Engineer: The target is protease synthase and sporulation negative regulatory protein pai 1, from Companilactobacillus.

Target sequence: MENIIECKVSDVKELSEMSIKTFSETFAKDNTEKNMKEFLDGSYNVSALERELKDENSKFYFLIHDGDKAGYLKINLESNLVDLENILEIERIYLLKDYQNHGLGKSLMNYAQNMALDLHKDGICLGVWENNFKAQRFYARQGFKKVGAHDFNLGDSRQTDYTLLKKFAK

Starting nanobody, numbered sequentially along the chain: QVQLQESGGGLVQAGGSLRLSCAASGTNISNAELGWYRQAPGKEREFVATITPKGRTNYADSVKGRFTISRDNAKNTVYLQMNSLKPEDTAVYYCAVKFTGHFPPYYWGQGTQVTVSS

In silico complex, binder last:
């Protein structure tokens, strides 16, 4: 049985633990321990996540699968990734490794897309690392298209994220 | 090489005002979320204010109505206007630049001291 529930500020410790674990499972093999620790300590500590939970533009959700928290979703009601207005952003969409390949990623994606439609958004967007080919194929199947790219530095490493957009029919 | 240089700190009487600036070099901040944080002696660094590329702002409750964050993308600079200063605002103030994406690094400045006397 699966269910998607909104995170409240009272959930912040559990959200921090989930955020750290899912991010580490996804990126630790491609990054130094130093870079991982600096990012996680700065961005996924309880205080930082509490600020995000209190931000009216940010919403967080847990995915519950058979009574276990299996992953989470962060959306932004307005996005900075695109120059368009009225676009919902999926900022974070992650599953714990043990819950991957069970169709749960599509469940979170459908939830976010239905929310965007219910809020009368013109579309939905996200960023994806250029070398995350599995995620890129998943987003392409969901109807997202690449509309941009930007570079950033992670420690000494120059990296590129693609900006993907799915516009809804009017 | 990304560098952030804060300026505008100093000593000011309670009730006074200061304007902090943070100039970025080695990167373009137009697509970044910009922020100000502060750290008083013996305390953890705390959030003060943020501004998104599209101009949406967010403030700590302790500074709402007194502080204003702004950005000038043409000058690659973020500002913090601090009015009605209180001794509790005494801290080292740091600017921060956070890029968008699924692995966004924060870049931090060196800090500038603000001291508010009674």
């Amino acid at each position: 049985m699966e269910n998607i529930i909104e995170c409240k500020v009272s959930d912040v410790k559990e959200l921090s633990e989930m955020s750290i674990k899912t991010f580490s499972e996804t990126f630790a093999k491609d990054n130094t321990e130093k870079n991982m620790k600096e990012f996680l300590d700065g961005s996924y500590n309880v205080s930082a996540l509490e600020r995000e939970l209190k931000d009216e533009n940010s919403k967080f959700y847990f995915l519950i699968h058979d009574g276990d928290k299996a992953g989470y979703l962060k959306i932004n009601l307005e996005s900075n990734l695109v120059d368009l207005e009225n676009i919902l952003e999926i900022e974070r969409i992650y599953l714990l490794k043990d819950y991957q390949n069970h169709g749960l990623g599509k469940s979170l994606m459908n939830y976010a897309q239905n929310m965007a439609l219910d809020l009368h958004k013109d579309g939905i967007c996200l960023g994806v690392w250029e070398n995350n080919f599995k995620a890129q194929r998943f987003y392409a199947r969901q109807g997202f298209k690449k509309v941009g790219a930007h570079d950033f530095n992670l420690g000494d490493s120059r990296q590129t994220d693609y900006t993907l957009l799915k516009k809804f029919a009017k | 090489q990304v560098q952030l240089q804060e300026s505008g700190g100093g000593l000011v009487q309670a009730g006074g005002s200061l304007r902090l600036s943070c100039a970025a070099s080695g990167t373009n901040i137009s697509n970044a979320e910009l922020g100000w944080y502060r750290q008083a002696p013996g305390k953890e660094r705390e959030f003060v204010a943020t501004i998104t590329p599209k101009g949406r702002t967010n403030y700590a409750d302790s500074v709402k109505g007194r502080f204003t964050i702004s950005r000038d993308n043409a000058k690659n600079t973020v500002y913090l206007q601090m009015n009605s200063l209180k001794p509790e605002d005494t801290a080292v103030y740091y600017c921060a630049v956070k890029f968008t994406g699924h692995f966004p690094p924060y870049y931090w400045g060196q800090g500038t001291q603000v001291t508010v006397s009674s």

Analyst: All structures and binding effects here are computed, and would need experiments to confirm them.

Engineer: The first trial is G101A in the binder's CDR3, where glycine grazes target H150 and D161. Does it strengthen or weaken the predicted complex?

Analyst: It does neither. The added methyl rests against target F152, apparently to little benefit. The starting design remains the current lead.

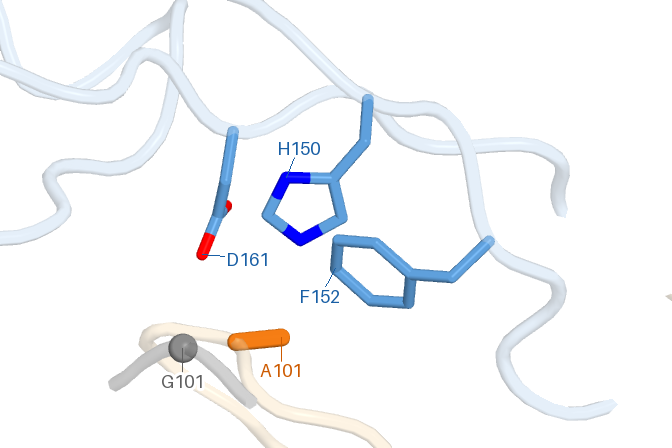
G101A near target H150, F152 and D161, with the old side chain gray, the new one orange and target residues blue. The close-ups each come from a single predicted structure, whose polar contacts are dashed; the discussion ignores those that don't recur across predictions.

Engineer: Next is K54Q/H102M. In CDR2, K54 hydrogen-bonds to the backbone of target S79, V82 and L84. In CDR3, H102 lies against target F27 and W129 and hydrogen-bonds to D161. Would binding be unaffected?

Analyst: No, predicted binding drops sharply, and no reliable pose emerges. Losing lysine's charged amine or histidine's polar ring could matter, but this pair cannot tell us which.

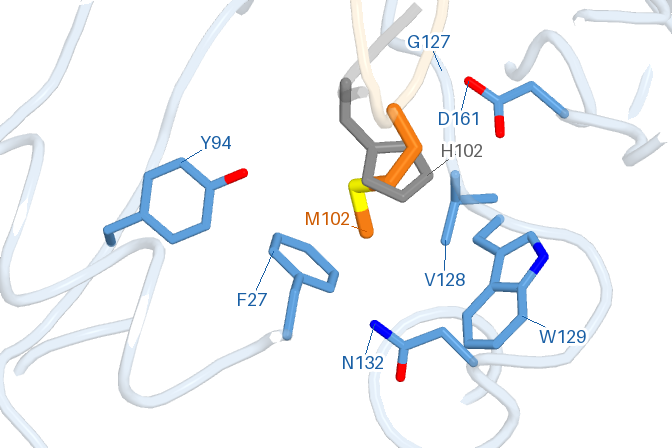
H102M with target F27, W129 and D161.

Engineer: F103V/P104F alters CDR3. F103 nestles among target F23, F27, N31, M36, F39 and L154, while P104 touches F39. Weaker or stronger?

Analyst: Weaker, the prediction says, again without a dependable pose. Valine may be too small for that largely hydrophobic pocket, and replacing proline may loosen the loop.

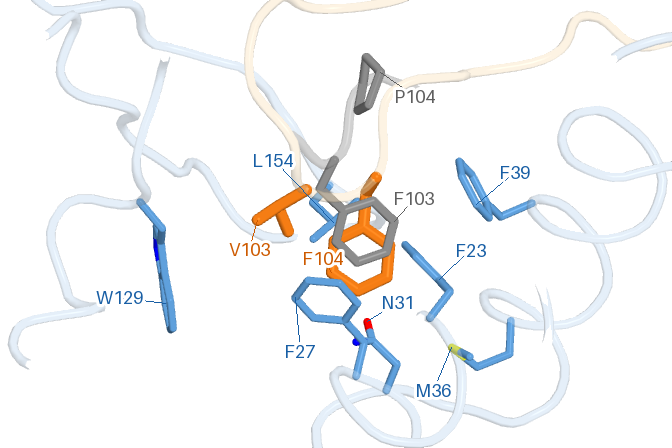
F103V/P104F with target F23, F27, M36 and F39.

Engineer: Does P105L, replacing a CDR3 proline that leans on target F152, leave binding unchanged?

Analyst: No, predicted binding goes up. Leucine reaches target N35, E38 and F39 on a helix, plus L154 on a strand, so it probably buries hydrophobic surface that proline cannot reach. Binder V2 also gains contact with target N153, and binder K54 with target N80. This becomes the current lead.

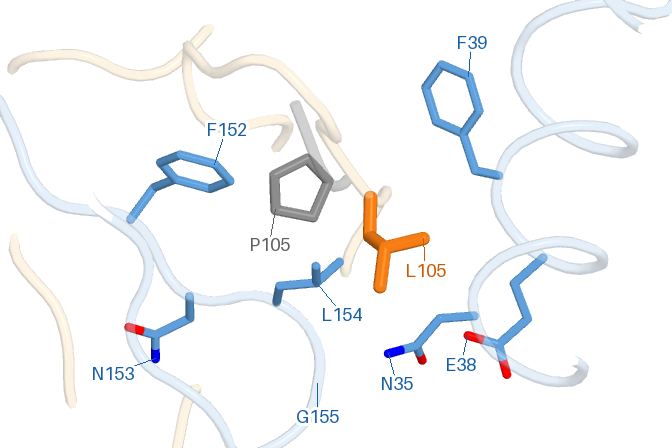
P105L with target N35, E38, F39 and L154.

Engineer: K54R/L105M replaces that leucine along with the lysine holding the target's S79–L84 loop. What does it do to affinity?

Analyst: It lowers predicted affinity greatly. Arginine forms salt bridges with target D83 and E85, but of the backbone bonds keeps only the one to V82. Methionine retains target F39 and L154 while losing N35 and E38. Lysine's compact tip may suit the loop's carbonyls better, though either change could be responsible.

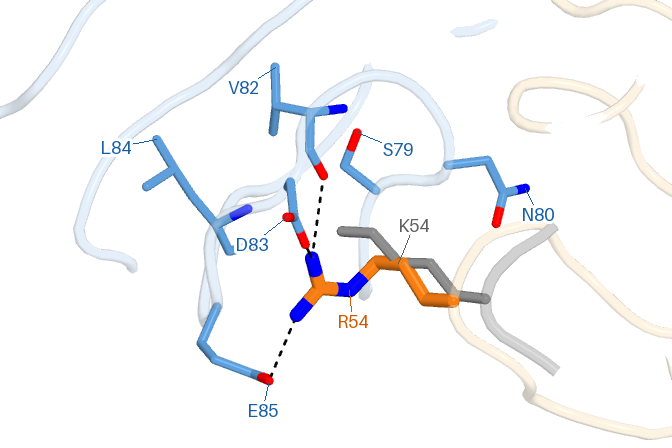
K54R with target S79, V82, D83, L84 and E85.

Engineer: Now H102S/F103L. In the current lead, H102 touches target F27, W129, F152 and Q159 and bonds to D161, while F103 fills its pocket. Does this strengthen or weaken the complex?

Analyst: It weakens the modelled complex severely, and the binder shifts. Serine keeps the bonds to target D161 and meets V128, but leucine touches only F27 and F152. Removing neighboring rings probably leaves too much space unfilled. The current lead still carries P105L alone.

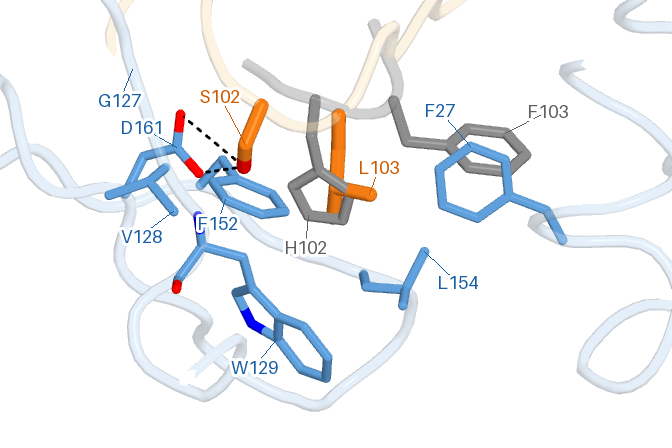
H102S/F103L with target F27, V128, F152 and D161.

Engineer: P53R/N58L is in CDR2, where P53 rests on target N80 and N58 hydrogen-bonds to target D55. Is it true that binding would be unaffected?

Analyst: No, it is predicted to rise. Arginine bonds to the backbone of target N80 and L81 and pairs with D83, a plausible match for an acidic loop. Leucine gives up the D55 bond and lies against target R51. Neither can take sole credit, and both join P105L in the current lead.

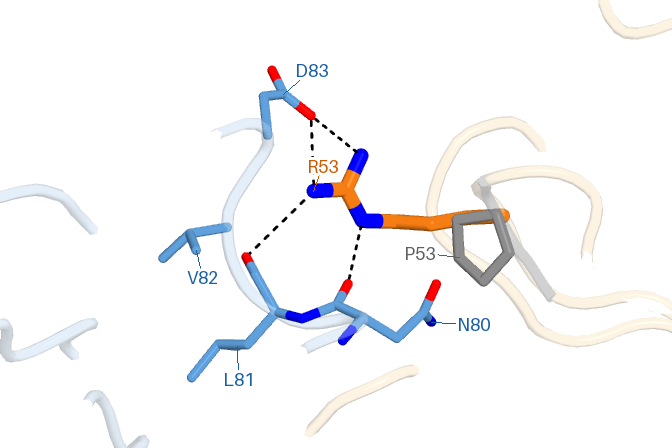
P53R with target N80, L81, V82 and D83.

Engineer: A32N/F103L changes a CDR1 alanine with no lasting target contact, together with the pocket phenylalanine. Weaker or stronger?

Analyst: Much weaker in the prediction. Asparagine finds no steady partner, and the pose moves. Leucine touches target F23, F27 and F152 but misses N31, N35, M36, F39 and L154. Poorer pocket filling is a plausible cause, although A32N may contribute.

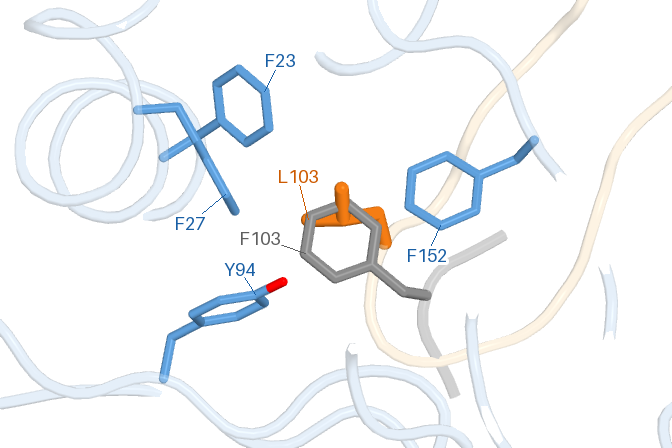
F103L with target F23, F27 and F152, the old binder laid onto the new pose.

Engineer: Then comes A32N/T100L, pairing the same CDR1 change with one at CDR3's T100, whose backbone bonds to target H150. Is binding unchanged?

Analyst: No, computed binding goes down. Asparagine again makes no stable contact. Leucine only brushes target N80, H150 and F152, without the backbone bond, and binder R53 loses its bond to target L81. This trial alone cannot assign the loss to either change.

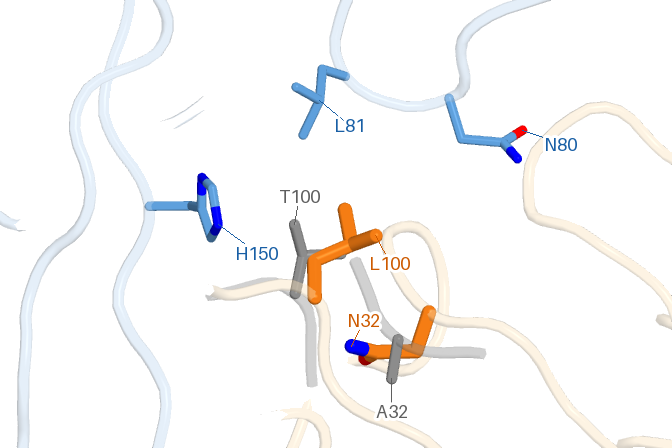
A32N/T100L with target N80, L81 and H150.

Engineer: In L58Y/F103H, the leucine on target R51 becomes tyrosine and the pocket phenylalanine becomes histidine. What happens to affinity?

Analyst: Predicted affinity falls steeply, with no trustworthy pose. A smaller, polar ring may suit the greasy pocket poorly, but tyrosine's bulk could also interfere.

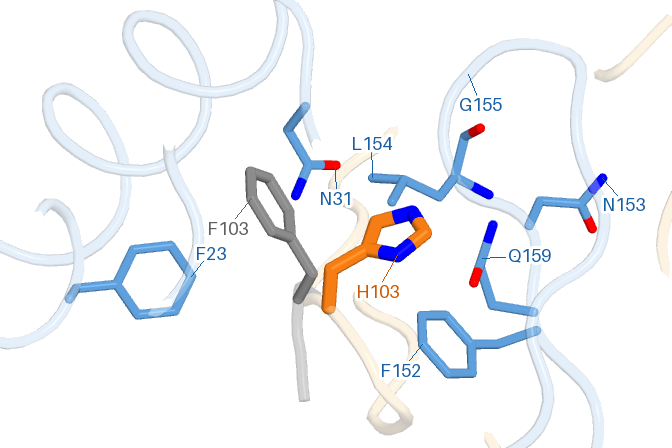
F103H with target F23, N31, F152 and L154, the variant laid onto the earlier design's pose.

Engineer: Does F103I alone, in that same pocket lined by target F23, F27, M36 and F39, strengthen or weaken the complex?

Analyst: It greatly weakens the predicted complex. Isoleucine touches target F23, F27 and F152, losing the rest of the pocket. Binder T100 also loses its bond to target H150, and binder L105 its contact with target E38. This single change suggests that hydrophobicity is not enough, and that phenylalanine's size and flat shape matter.

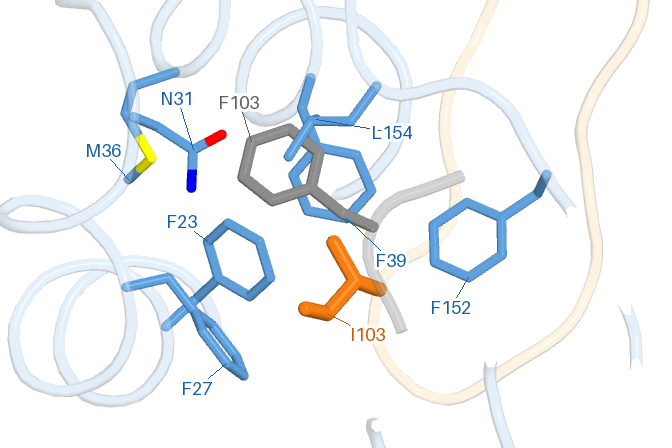
F103I with target F23, F27, M36, F39 and F152.

Engineer: What about H102S alone, removing the ring beside target F27, W129, F152, Q159 and D161? Would binding be unaffected?

Analyst: Yes, essentially unaffected in the prediction, although the pose shifts. Serine keeps both hydrogen bonds to target D161, touches V128 and W129, and adds a bond to W129's backbone. These polar contacts may compensate for the lost ring. The current lead keeps histidine.

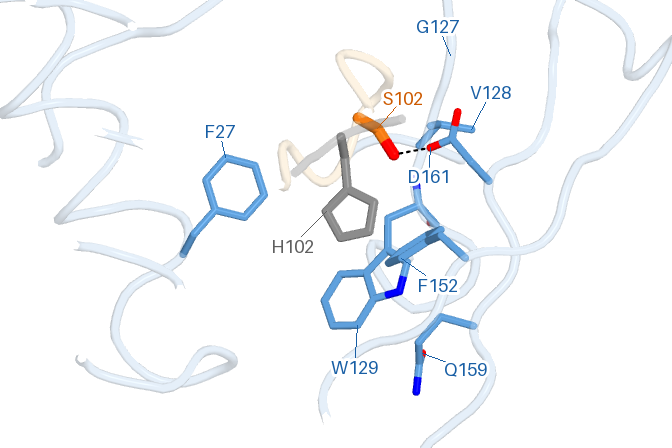
H102S with target V128, W129 and D161.

Engineer: H102S/F103L returns, now on the lead carrying P53R/N58L. It replaces the histidine by target D161 and the pocket phenylalanine. Weaker or stronger?

Analyst: Predicted to be weaker. In a shifted pose, serine bonds to target W129 and D161, though its own backbone bond to D161 disappears. Leucine sits against target F27, W129 and F152, away from M36 and F39. Since H102S alone is tolerated, F103L is the likely cause.

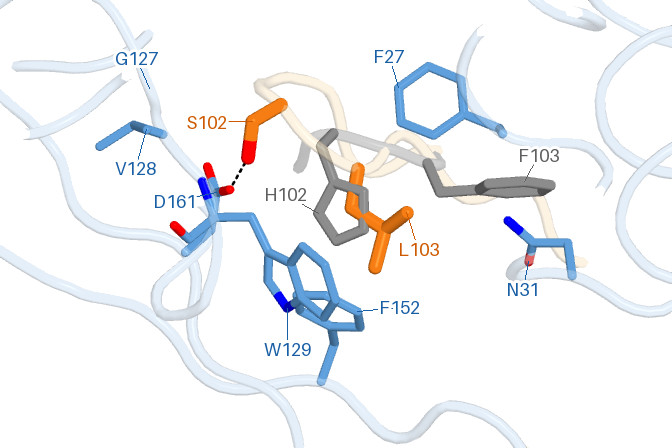
H102S/F103L with target F27, W129, F152 and D161.

Engineer: Does T100L by itself, at the residue whose backbone bonds to target H150, leave binding unchanged?

Analyst: Yes, predicted binding is about the same. Leucine preserves that bond and adds packing against target L81 and H150. A backbone bond needs no particular side chain, which may explain the tolerance. The current lead retains threonine.

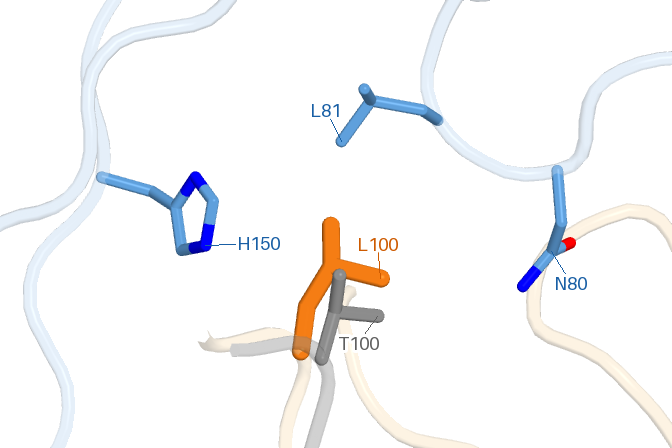
T100L with target N80, L81 and H150.

Engineer: T100S/Y106H shrinks that threonine and replaces the CDR3 tyrosine lying on target G42. What does it do to affinity?

Analyst: It lowers predicted affinity substantially. Serine only skims the target and loses the H150 bond, while the new histidine contacts target F39 instead of G42. Binder Y37 also loses its bond to target R51. The smaller residues may support CDR3 less well, but their effects cannot be separated.

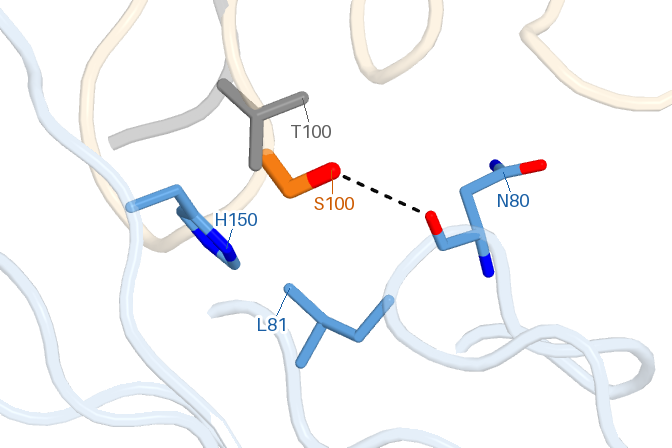
T100S with target N80, L81 and H150.

Engineer: Does A32N alone, at the CDR1 position with no steady target contact, strengthen or weaken the complex?

Analyst: It weakens the predicted complex. Asparagine has no steady contact either, so direct contacts do not explain this. The effect may be indirect, as binder R53, K54 and L105 lose interactions with target L81, N80 and E38, respectively. With T100L neutral alone, A32N probably accounts for their joint loss.

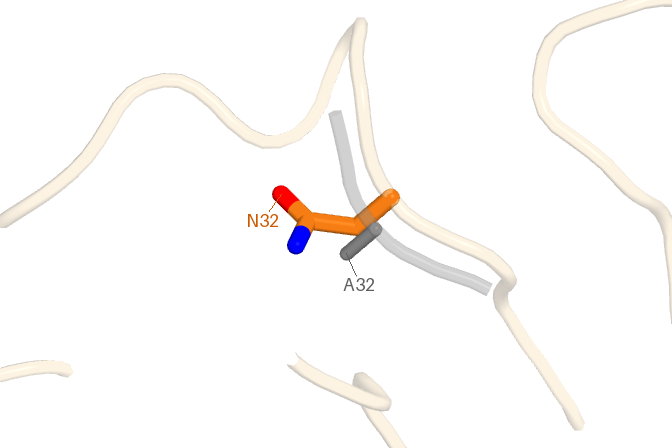
A32N, with no target residue close enough to be drawn.

Engineer: Which design is best overall?

Analyst: The one carrying P53R/N58L/P105L. It is predicted to bind far better than the start, with moderate confidence in its interface.

Its sequence is: QVQLQESGGGLVQAGGSLRLSCAASGTNISNAELGWYRQAPGKEREFVATITRKGRTLYADSVKGRFTISRDNAKNTVYLQMNSLKPEDTAVYYCAVKFTGHFPLYYWGQGTQVTVSS

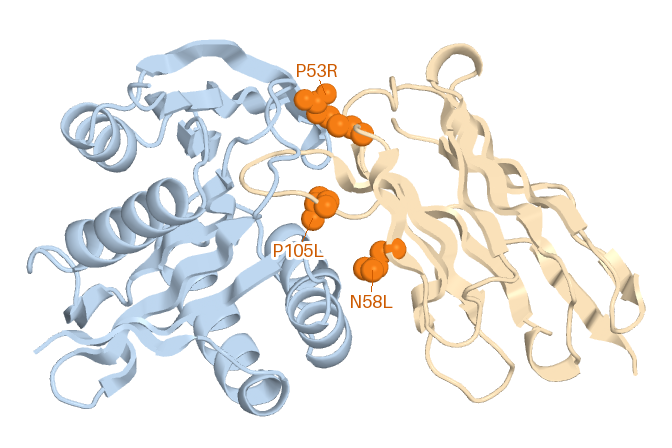
The final complex, with the target pale blue, the binder pale orange and side chains that differ from the start as orange spheres.

Engineer: What does this target want from a binder?

Analyst: The predictions favor phenylalanine at binder position 103, filling the pocket around target F23, F27, M36, F39 and L154, with leucine at 105 extending the hydrophobic contact. Position 102 accepts histidine or serine, both able to hydrogen-bond to target D161. Position 100 accepts threonine or leucine, with its backbone bonded to target H150.

In CDR2, they favor lysine at 54 bonding to the backbone of the target's acidic loop. Arginine at 53 against that loop and leucine at 58 against target R51 are favored as a pair.

They argue against smaller aliphatic residues at 103, and against asparagine at 32 despite its lack of direct contact. Replacing binder K54, P104 or Y106, or putting histidine at 103, also looks risky, though that evidence comes only from paired changes.